Q: The target is the GIN domain-containing putative auto-transporter adhesin head protein from Capnocytophaga, or one domain of it: MINRLTIMNTIKNLSLQSLLFLLSCCKPLVGTKKIVFQERIIPTYSQIKVLGNADIVLTEGNVGQITVETSENVLPYIATEVKEGTLVIKLKHYGVNYVPKLRIHIPIDENFQKIAIVGKGIVTTHKNFSLRLHSLEVVLKGDGNFLGKELSTRKAILFIAGAGNIEASVTEDVQAKIMGYGNISIFGNPPQRDTNIKGSGKIEFL

The starting design is a 70-residue minibinder: SEIYKAFAELQSDNPDISEEEFEAFLDAYREYVEENGDDLDDESVEAIIALLEEIYAALKSDDVSEFFND

The predicted pose of the binder on its target:
Amino acid sequence: MINRLTIMNTIKNLSLQSLLFLLSCCKPLVGTKKIVFQERIIPTYSQIKVLGNADIVLTEGNVGQITVETSENVLPYIATEVKEGTLVIKLKHYGVNYVPKLRIHIPIDENFQKIAIVGKGIVTTHKNFSLRLHSLEVVLKGDGNFLGKELSTRKAILFIAGAGNIEASVTEDVQAKIMGYGNISIFGNPPQRDTNIKGSGKIEFL
Amino acid sequence: SEIYKAFAELQSDNPDISEEEFEAFLDAYREYVEENGDDLDDESVEAIIALLEEIYAALKSDDVSEFFND
Repeated sequence: MINRLTIMNTIKNLSLQSLLFLLSCCKPLVGTKKIVFQERIIPTYSQIKVLGNADIVLTEGNVGQITVETSENVLPYIATEVKEGTLVIKLKHYGVNYVPKLRIHIPIDENFQKIAIVGKGIVTTHKNFSLRLHSLEVVLKGDGNFLGKELSTRKAILFIAGAGNIEASVTEDVQAKIMGYGNISIFGNPPQRDTNIKGSGKIEFL
Repeated sequence: SEIYKAFAELQSDNPDISEEEFEAFLDAYREYVEENGDDLDDESVEAIIALLEEIYAALKSDDVSEFFND
């Protein structure tokens, strides 16, 4: 829970330096130096929701077998549950947002449809990613990043509420909207384009 | 404006921000503008607050399609 003094300091000091001191009210969880790879078998999913500051690497592989790469003592705080076809990644301790290593390797296949990033999470794709999707929805809430130009889709919905960044390869039809201060970079030269910016963000076709 | 970045950072560090905490953020922004507001008129401040309210509504929604109907 945040308090009024924290909020007031955030607004009065709209510089990066002042924002760094706001984090002092939450103790970080100290991760041990022993990084482990924990495989988790979970039900199948076509959507991912990331709640927290995790590095997500999308891979091509068997949907339902994920790998959590982090300090051994951090593993119990990383929830990876499938609810109604959505894999929900949740950090069960606020201090986990500040551990030095938290990476989750998540396979997807042609049935993949949507990823939502809430917070400061970063999603990338593995190298030589060859999967081509029919449609993809990418939702950022906060200042996270979806860096997925290696993942090609025919149709996309790209949405930012906050200050995050999206990179995506779209070949036919894109709907893109920014509410706030974010950037969307669209590769693939889609002929159908519907873009909207509320605030001071940027949408580019590259 | 930088206020959208400030809210995004606050929300990202506090993903379960409540309606009460959001209203406190808006009140603090209004106070900041009153203390430093020579550069902004009342209509600009109201537009910024309205967008911040839309951003907060989007944070609470599981379906973003309603935000494409403008």

Where does it sit?

A: Its helices 1 and 3 and its tail cover the target's strands around V139, F159, A161 and M179, plus nearby glycine-rich loops. The site also includes target lysines K120, K141, K177 and K198. All structures and binding outcomes here are computed predictions, not measurements.

Q: Binder L51, in helix 3, rests against target K198. What verdict would you give L51→V?

A: Favourable; predicted binding goes up, and this mutant becomes the best design so far. V51 still meets K198, while binder E54 now lies against target M179 and K198. The shorter side chain may make room for its neighbour.

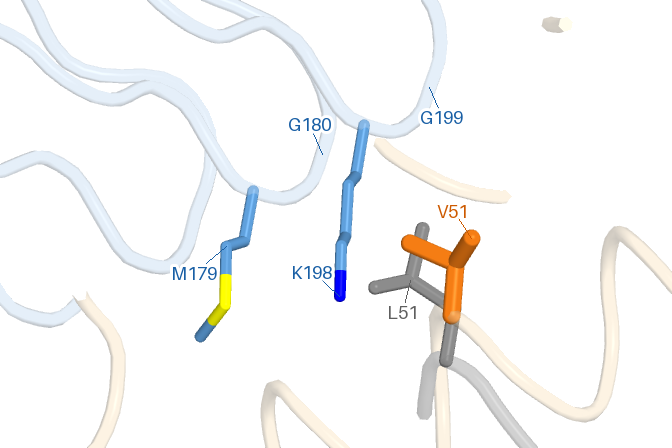
L51→V beside target M179 and K198, with the old side chain gray, the new one orange and target residues blue. The close-ups each come from a single predicted structure, whose polar contacts are dashed; the discussion ignores those that don't recur across predictions.

Q: Binder Y4, in helix 1, touches target G180 and G199. In the tail, V64 meets target V139 and F159, and F68 covers target I157, F159 and Q175 through K177. Would Y4→N/V64→F/F68→Y tighten or loosen the grip?

A: Loosen it greatly, by prediction. The mutant cannot be placed reliably on the target, so there are no contacts to interpret and no single swap to blame.

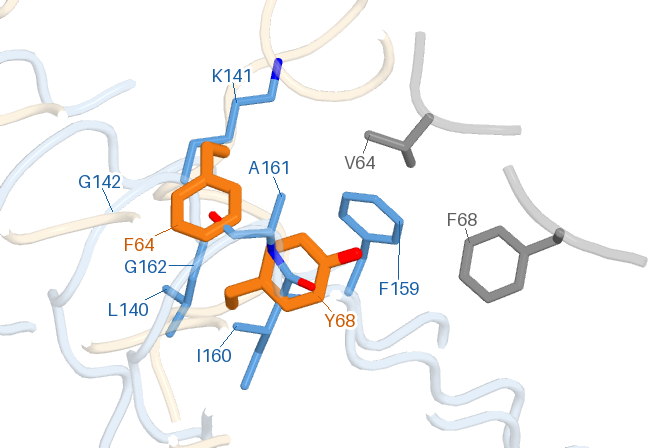
V64→F/F68→Y laid onto the earlier pose, near target K141, F159 and A161.

Q: In binder helix 1, K5 touches target Y181, and A8 meets target G162 and A163. A50, in helix 3, has no lasting contact. How would K5→R/A8→G/A50→E change engagement?

A: It sharply weakens predicted engagement. R5 adds a hydrogen bond to Y181, but G8 only grazes target D143, E50 stays free, and binder S12 loses a hydrogen bond to D143. Glycine may cost both packing and helix stability, though its effect is not isolated.

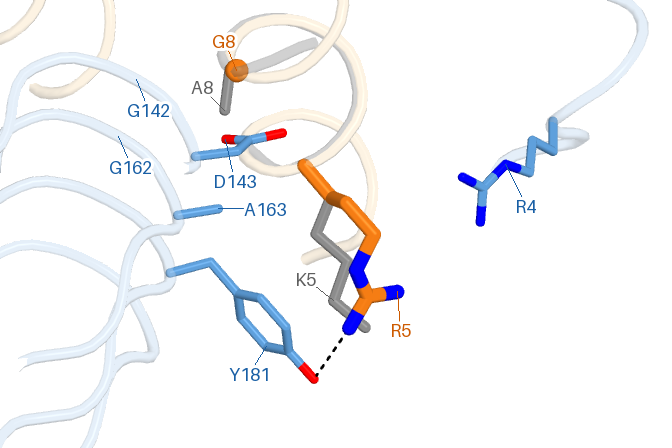
K5→R/A8→G near target D143, G162, A163 and Y181.

Q: Binder L59, in helix 3, leans on target K141, which the backbone of loop residue S61 also hydrogen-bonds. F68 covers the patch around target F159. What is your verdict on L59→W/S61→E/F68→L?

A: Unfavourable; modelled binding falls steeply. The binder shifts, with W59 reaching target V118, K141 and G142 while E61 and L68 lose steady contact. The bulky tryptophan might displace the tail, but any of the swaps could contribute.

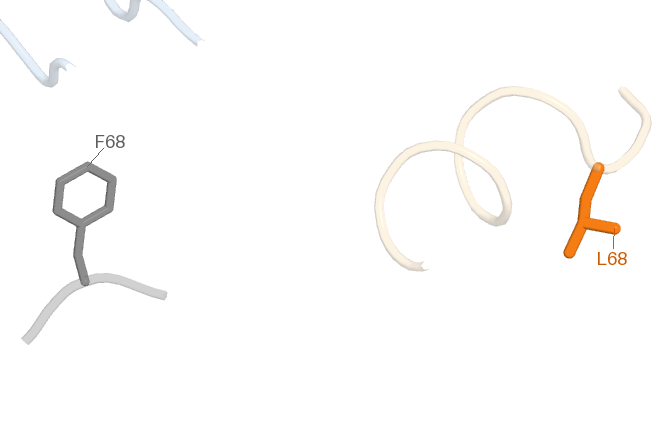
F68→L with the old binder laid onto the new pose and no target residue close enough to draw.

Q: Binder E9, in helix 1, touches target M8. Would E9→R tighten or loosen the grip?

A: Neither, likely; predicted binding is about the same, so the swap is not kept. The pose moves, and R9 just brushes target K120 and D143, perhaps too lightly for the charge reversal to matter.

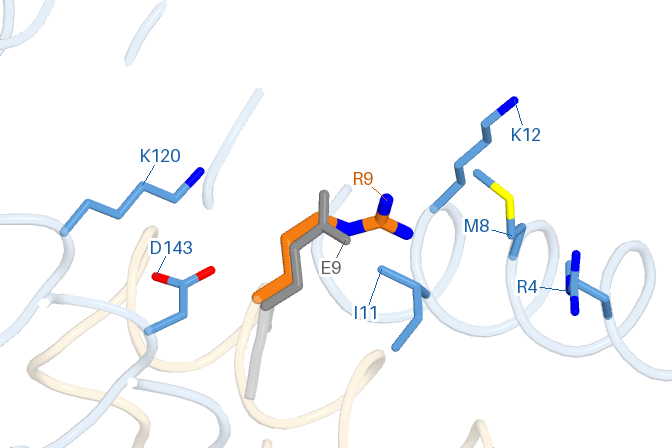
E9→R near target M8, K120 and D143.

Q: Binder V64 sits on target V139 and F159. How would V64→A change engagement?

A: It is predicted to weaken engagement greatly. A64 keeps F159 but loses V139, and a salt bridge gained between binder D62 and target K49 does not compensate. Alanine is probably too small to span this hydrophobic patch.

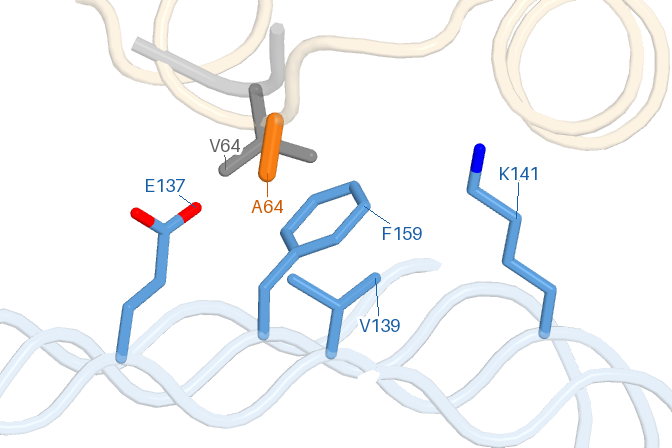
V64→A beside target V139 and F159.

Q: Binder E2, in the opening loop, lies against target R4. What verdict would you give E2→Q?

A: Neutral; computed binding is roughly flat, and E2 stays. The binder shifts and Q2 has no lasting partner, suggesting that the R4 contact contributes little.

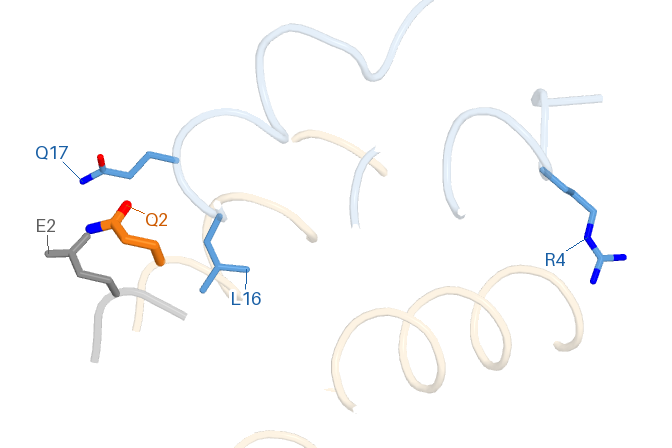
E2→Q with target R4, L16 and Q17.

Q: Binder K5 lies along target Y181. Would K5→T tighten or loosen the grip?

A: Neither appreciably, in the prediction, so K5 stays. T5 only skims target A163 and Y181, while binder S1 trades its hydrogen bond to target S200 for contact with Y181. Binder D62 pairs with target K49, but E9 nears the like-charged target D143. These changes may cancel out.

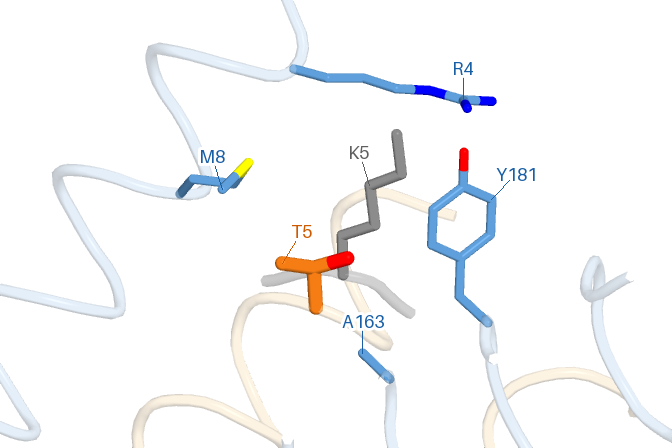
K5→T near target A163 and Y181.

Q: In binder helix 1, A6 grazes target M8 and E9 rests on it. Y32, in helix 2, contacts target I2, N3 and I7. How would A6→F/E9→M/Y32→H change engagement?

A: Expected engagement is far weaker. No dependable pose emerges, so contacts cannot explain the loss.

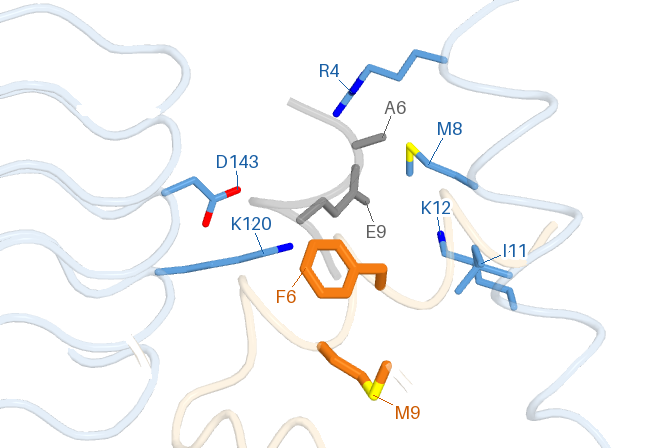
A6→F/E9→M laid onto the earlier pose, near target R4, M8 and I11.

Q: Binder E2 touches target R4, loop residue D41 has no steady partner, and F68 spans target I157, F159 and Q175 through K177. Your verdict on E2→N/D41→S/F68→L?

A: Favourable; predicted binding rises, and these swaps join V51 in the best design so far. In a shifted pose, N2 meets target Y181, S41 remains free, and L68 touches I157 and Q175. The new Y181 contact may help, but no swap earns separate credit. Leucine at 68 is at least tolerated in this combination.

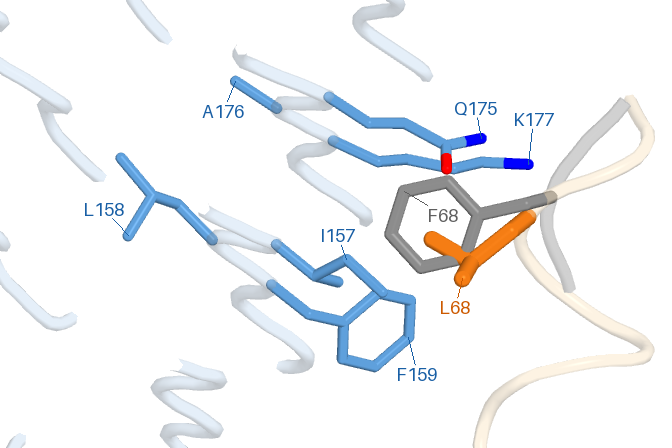
F68→L beside target I157, F159 and Q175.

Q: Now binder K5 touches target Y181, E9 grazes target D143, and F25, in helix 2, has no lasting contact. Would K5→M/E9→H/F25→L tighten or loosen the grip?

A: Loosen it greatly, as modelled. M5 keeps Y181, H9 hydrogen-bonds to D143, and L25 reaches target L14. However, the pose moves, parting binder Q11 from target G142 and A161, and binder Y4 from Y181. Those losses may outweigh the gains.

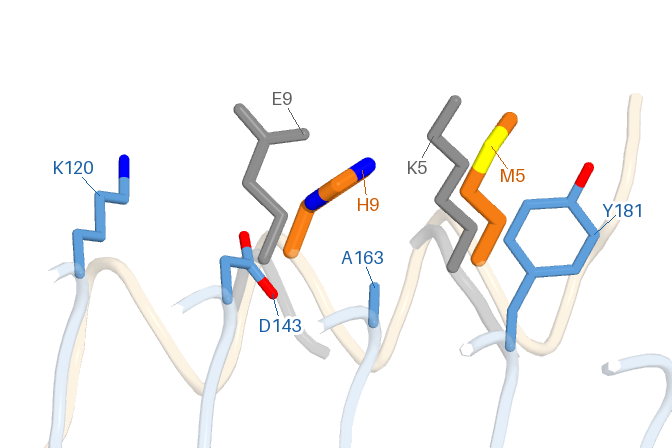
K5→M/E9→H near target K120, D143 and Y181.

Q: Binder E43, in helix 3, makes no regular contact with the target. How would E43→A change engagement?

A: It leaves predicted engagement essentially unchanged and is not kept. A43 is also off the interface, which probably explains this. Binder Y4 loses target Y181 here too, so that contact seems dispensable.

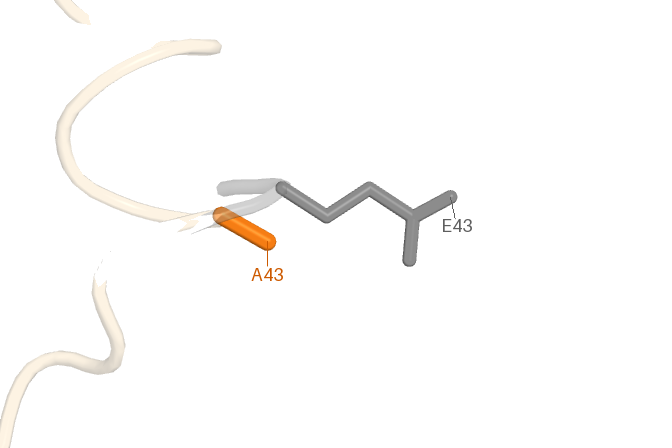
E43→A, with no target residue near enough to show.

Q: Binder I55, in helix 3, sits against target A161 and M179. What verdict would you give I55→V?

A: Unfavourable; computed binding goes down. V55 keeps both partners, but binder E54 loses M179 and Y4 loses target Y181. With one carbon fewer, valine probably fills this hydrophobic spot less well.

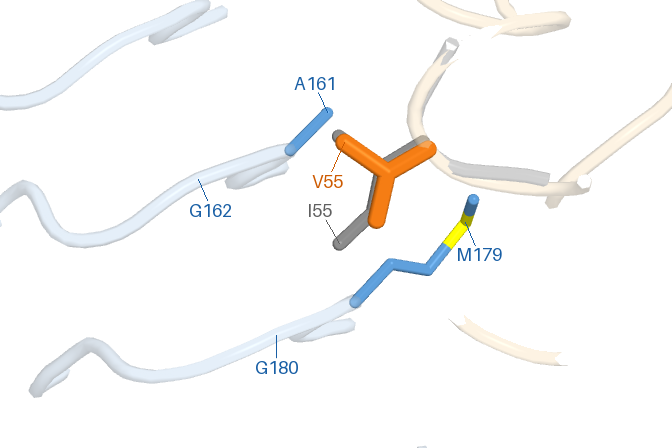
I55→V beside target A161 and M179.

Q: Binder E9 grazes target D143, and I55 meets target A161 and M179. Q11, in helix 1, touches target G142 and hydrogen-bonds to the A161 backbone. Would E9→R/Q11→M/I55→M tighten or loosen the grip?

A: Tighten it, by prediction, making this mutant the best design so far. The binder resettles with M11 against target K141 and A161, M55 against target M179 and G180, and A24 against target I11. R9 sits near the like-charged target K120, and binder S12 loses a hydrogen bond to D143. Since E9→R alone is neutral in an earlier design, packing by the flexible methionines is the likelier benefit, though neither is isolated.

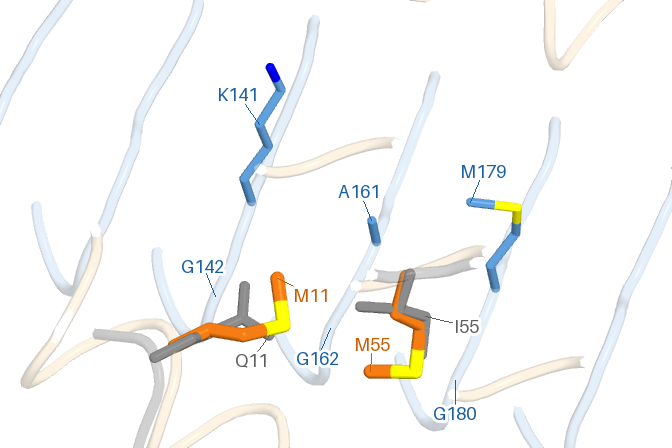
Q11→M/I55→M near target K141, A161, M179 and G180.

Q: Binder Y29 and Y32, in helix 2, currently lack steady contacts, while V64 covers target V139 and F159. How would Y29→L/Y32→W/V64→F change engagement?

A: It greatly weakens modelled engagement. L29 brushes target I11, W32 meets target I7 and T10, and F64 keeps valine's partners. But the binder moves, and its M11, S12 and A24 lose contacts with target K141, the G119 backbone and I11, respectively. Both mutants carrying F64 fare badly, hinting that it is too bulky, though each includes other swaps.

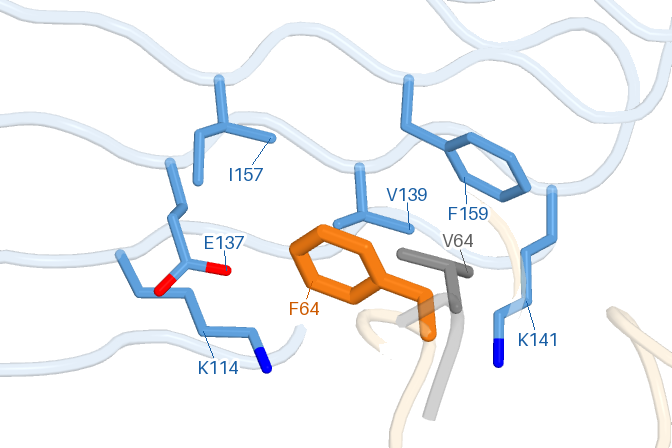
V64→F beside target V139, K141 and F159.

Q: Which design comes out best overall?

A: The one carrying E2→N/E9→R/Q11→M/D41→S/L51→V/I55→M/F68→L, predicted to bind far better than the start: SNIYKAFARLMSDNPDISEEEFEAFLDAYREYVEENGDDLSDESVEAIIAVLEEMYAALKSDDVSEFLND

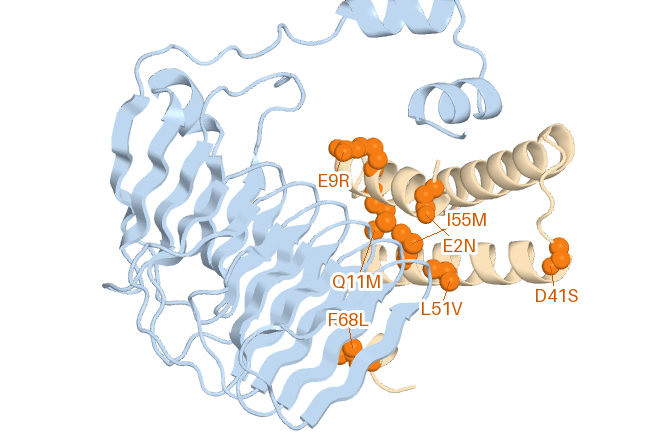
The final complex, with the target pale blue, the binder pale orange and side chains that differ from the start as orange spheres.

Q: What does this target want from a binder?

A: The predictions favour well-sized hydrophobic side chains over its strands. Single swaps give the clearest evidence: valine beats alanine at binder 64, on target V139 and F159; isoleucine beats valine at 55, on target M179; and valine beats leucine at 51, beside target K198. Methionines at 11 and 55, asparagine at 2 and leucine at 68 are favoured only within combinations.

The final model also places binder Y4 and A8 against the glycine-rich loops, S12 in hydrogen bonds with target backbone, and F67 on target F159 and M179. Binder D13, E54 and D70 form salt bridges with target K120, K198 and K177, respectively. None of these positions is varied alone.

The predictions argue against shrinking binder 55 or 64 and, less certainly, against glycine at 8 or large aromatics at 59 and 64. They also caution against adding contacts at the cost of helix 1's hold around target K141, G142 and A161.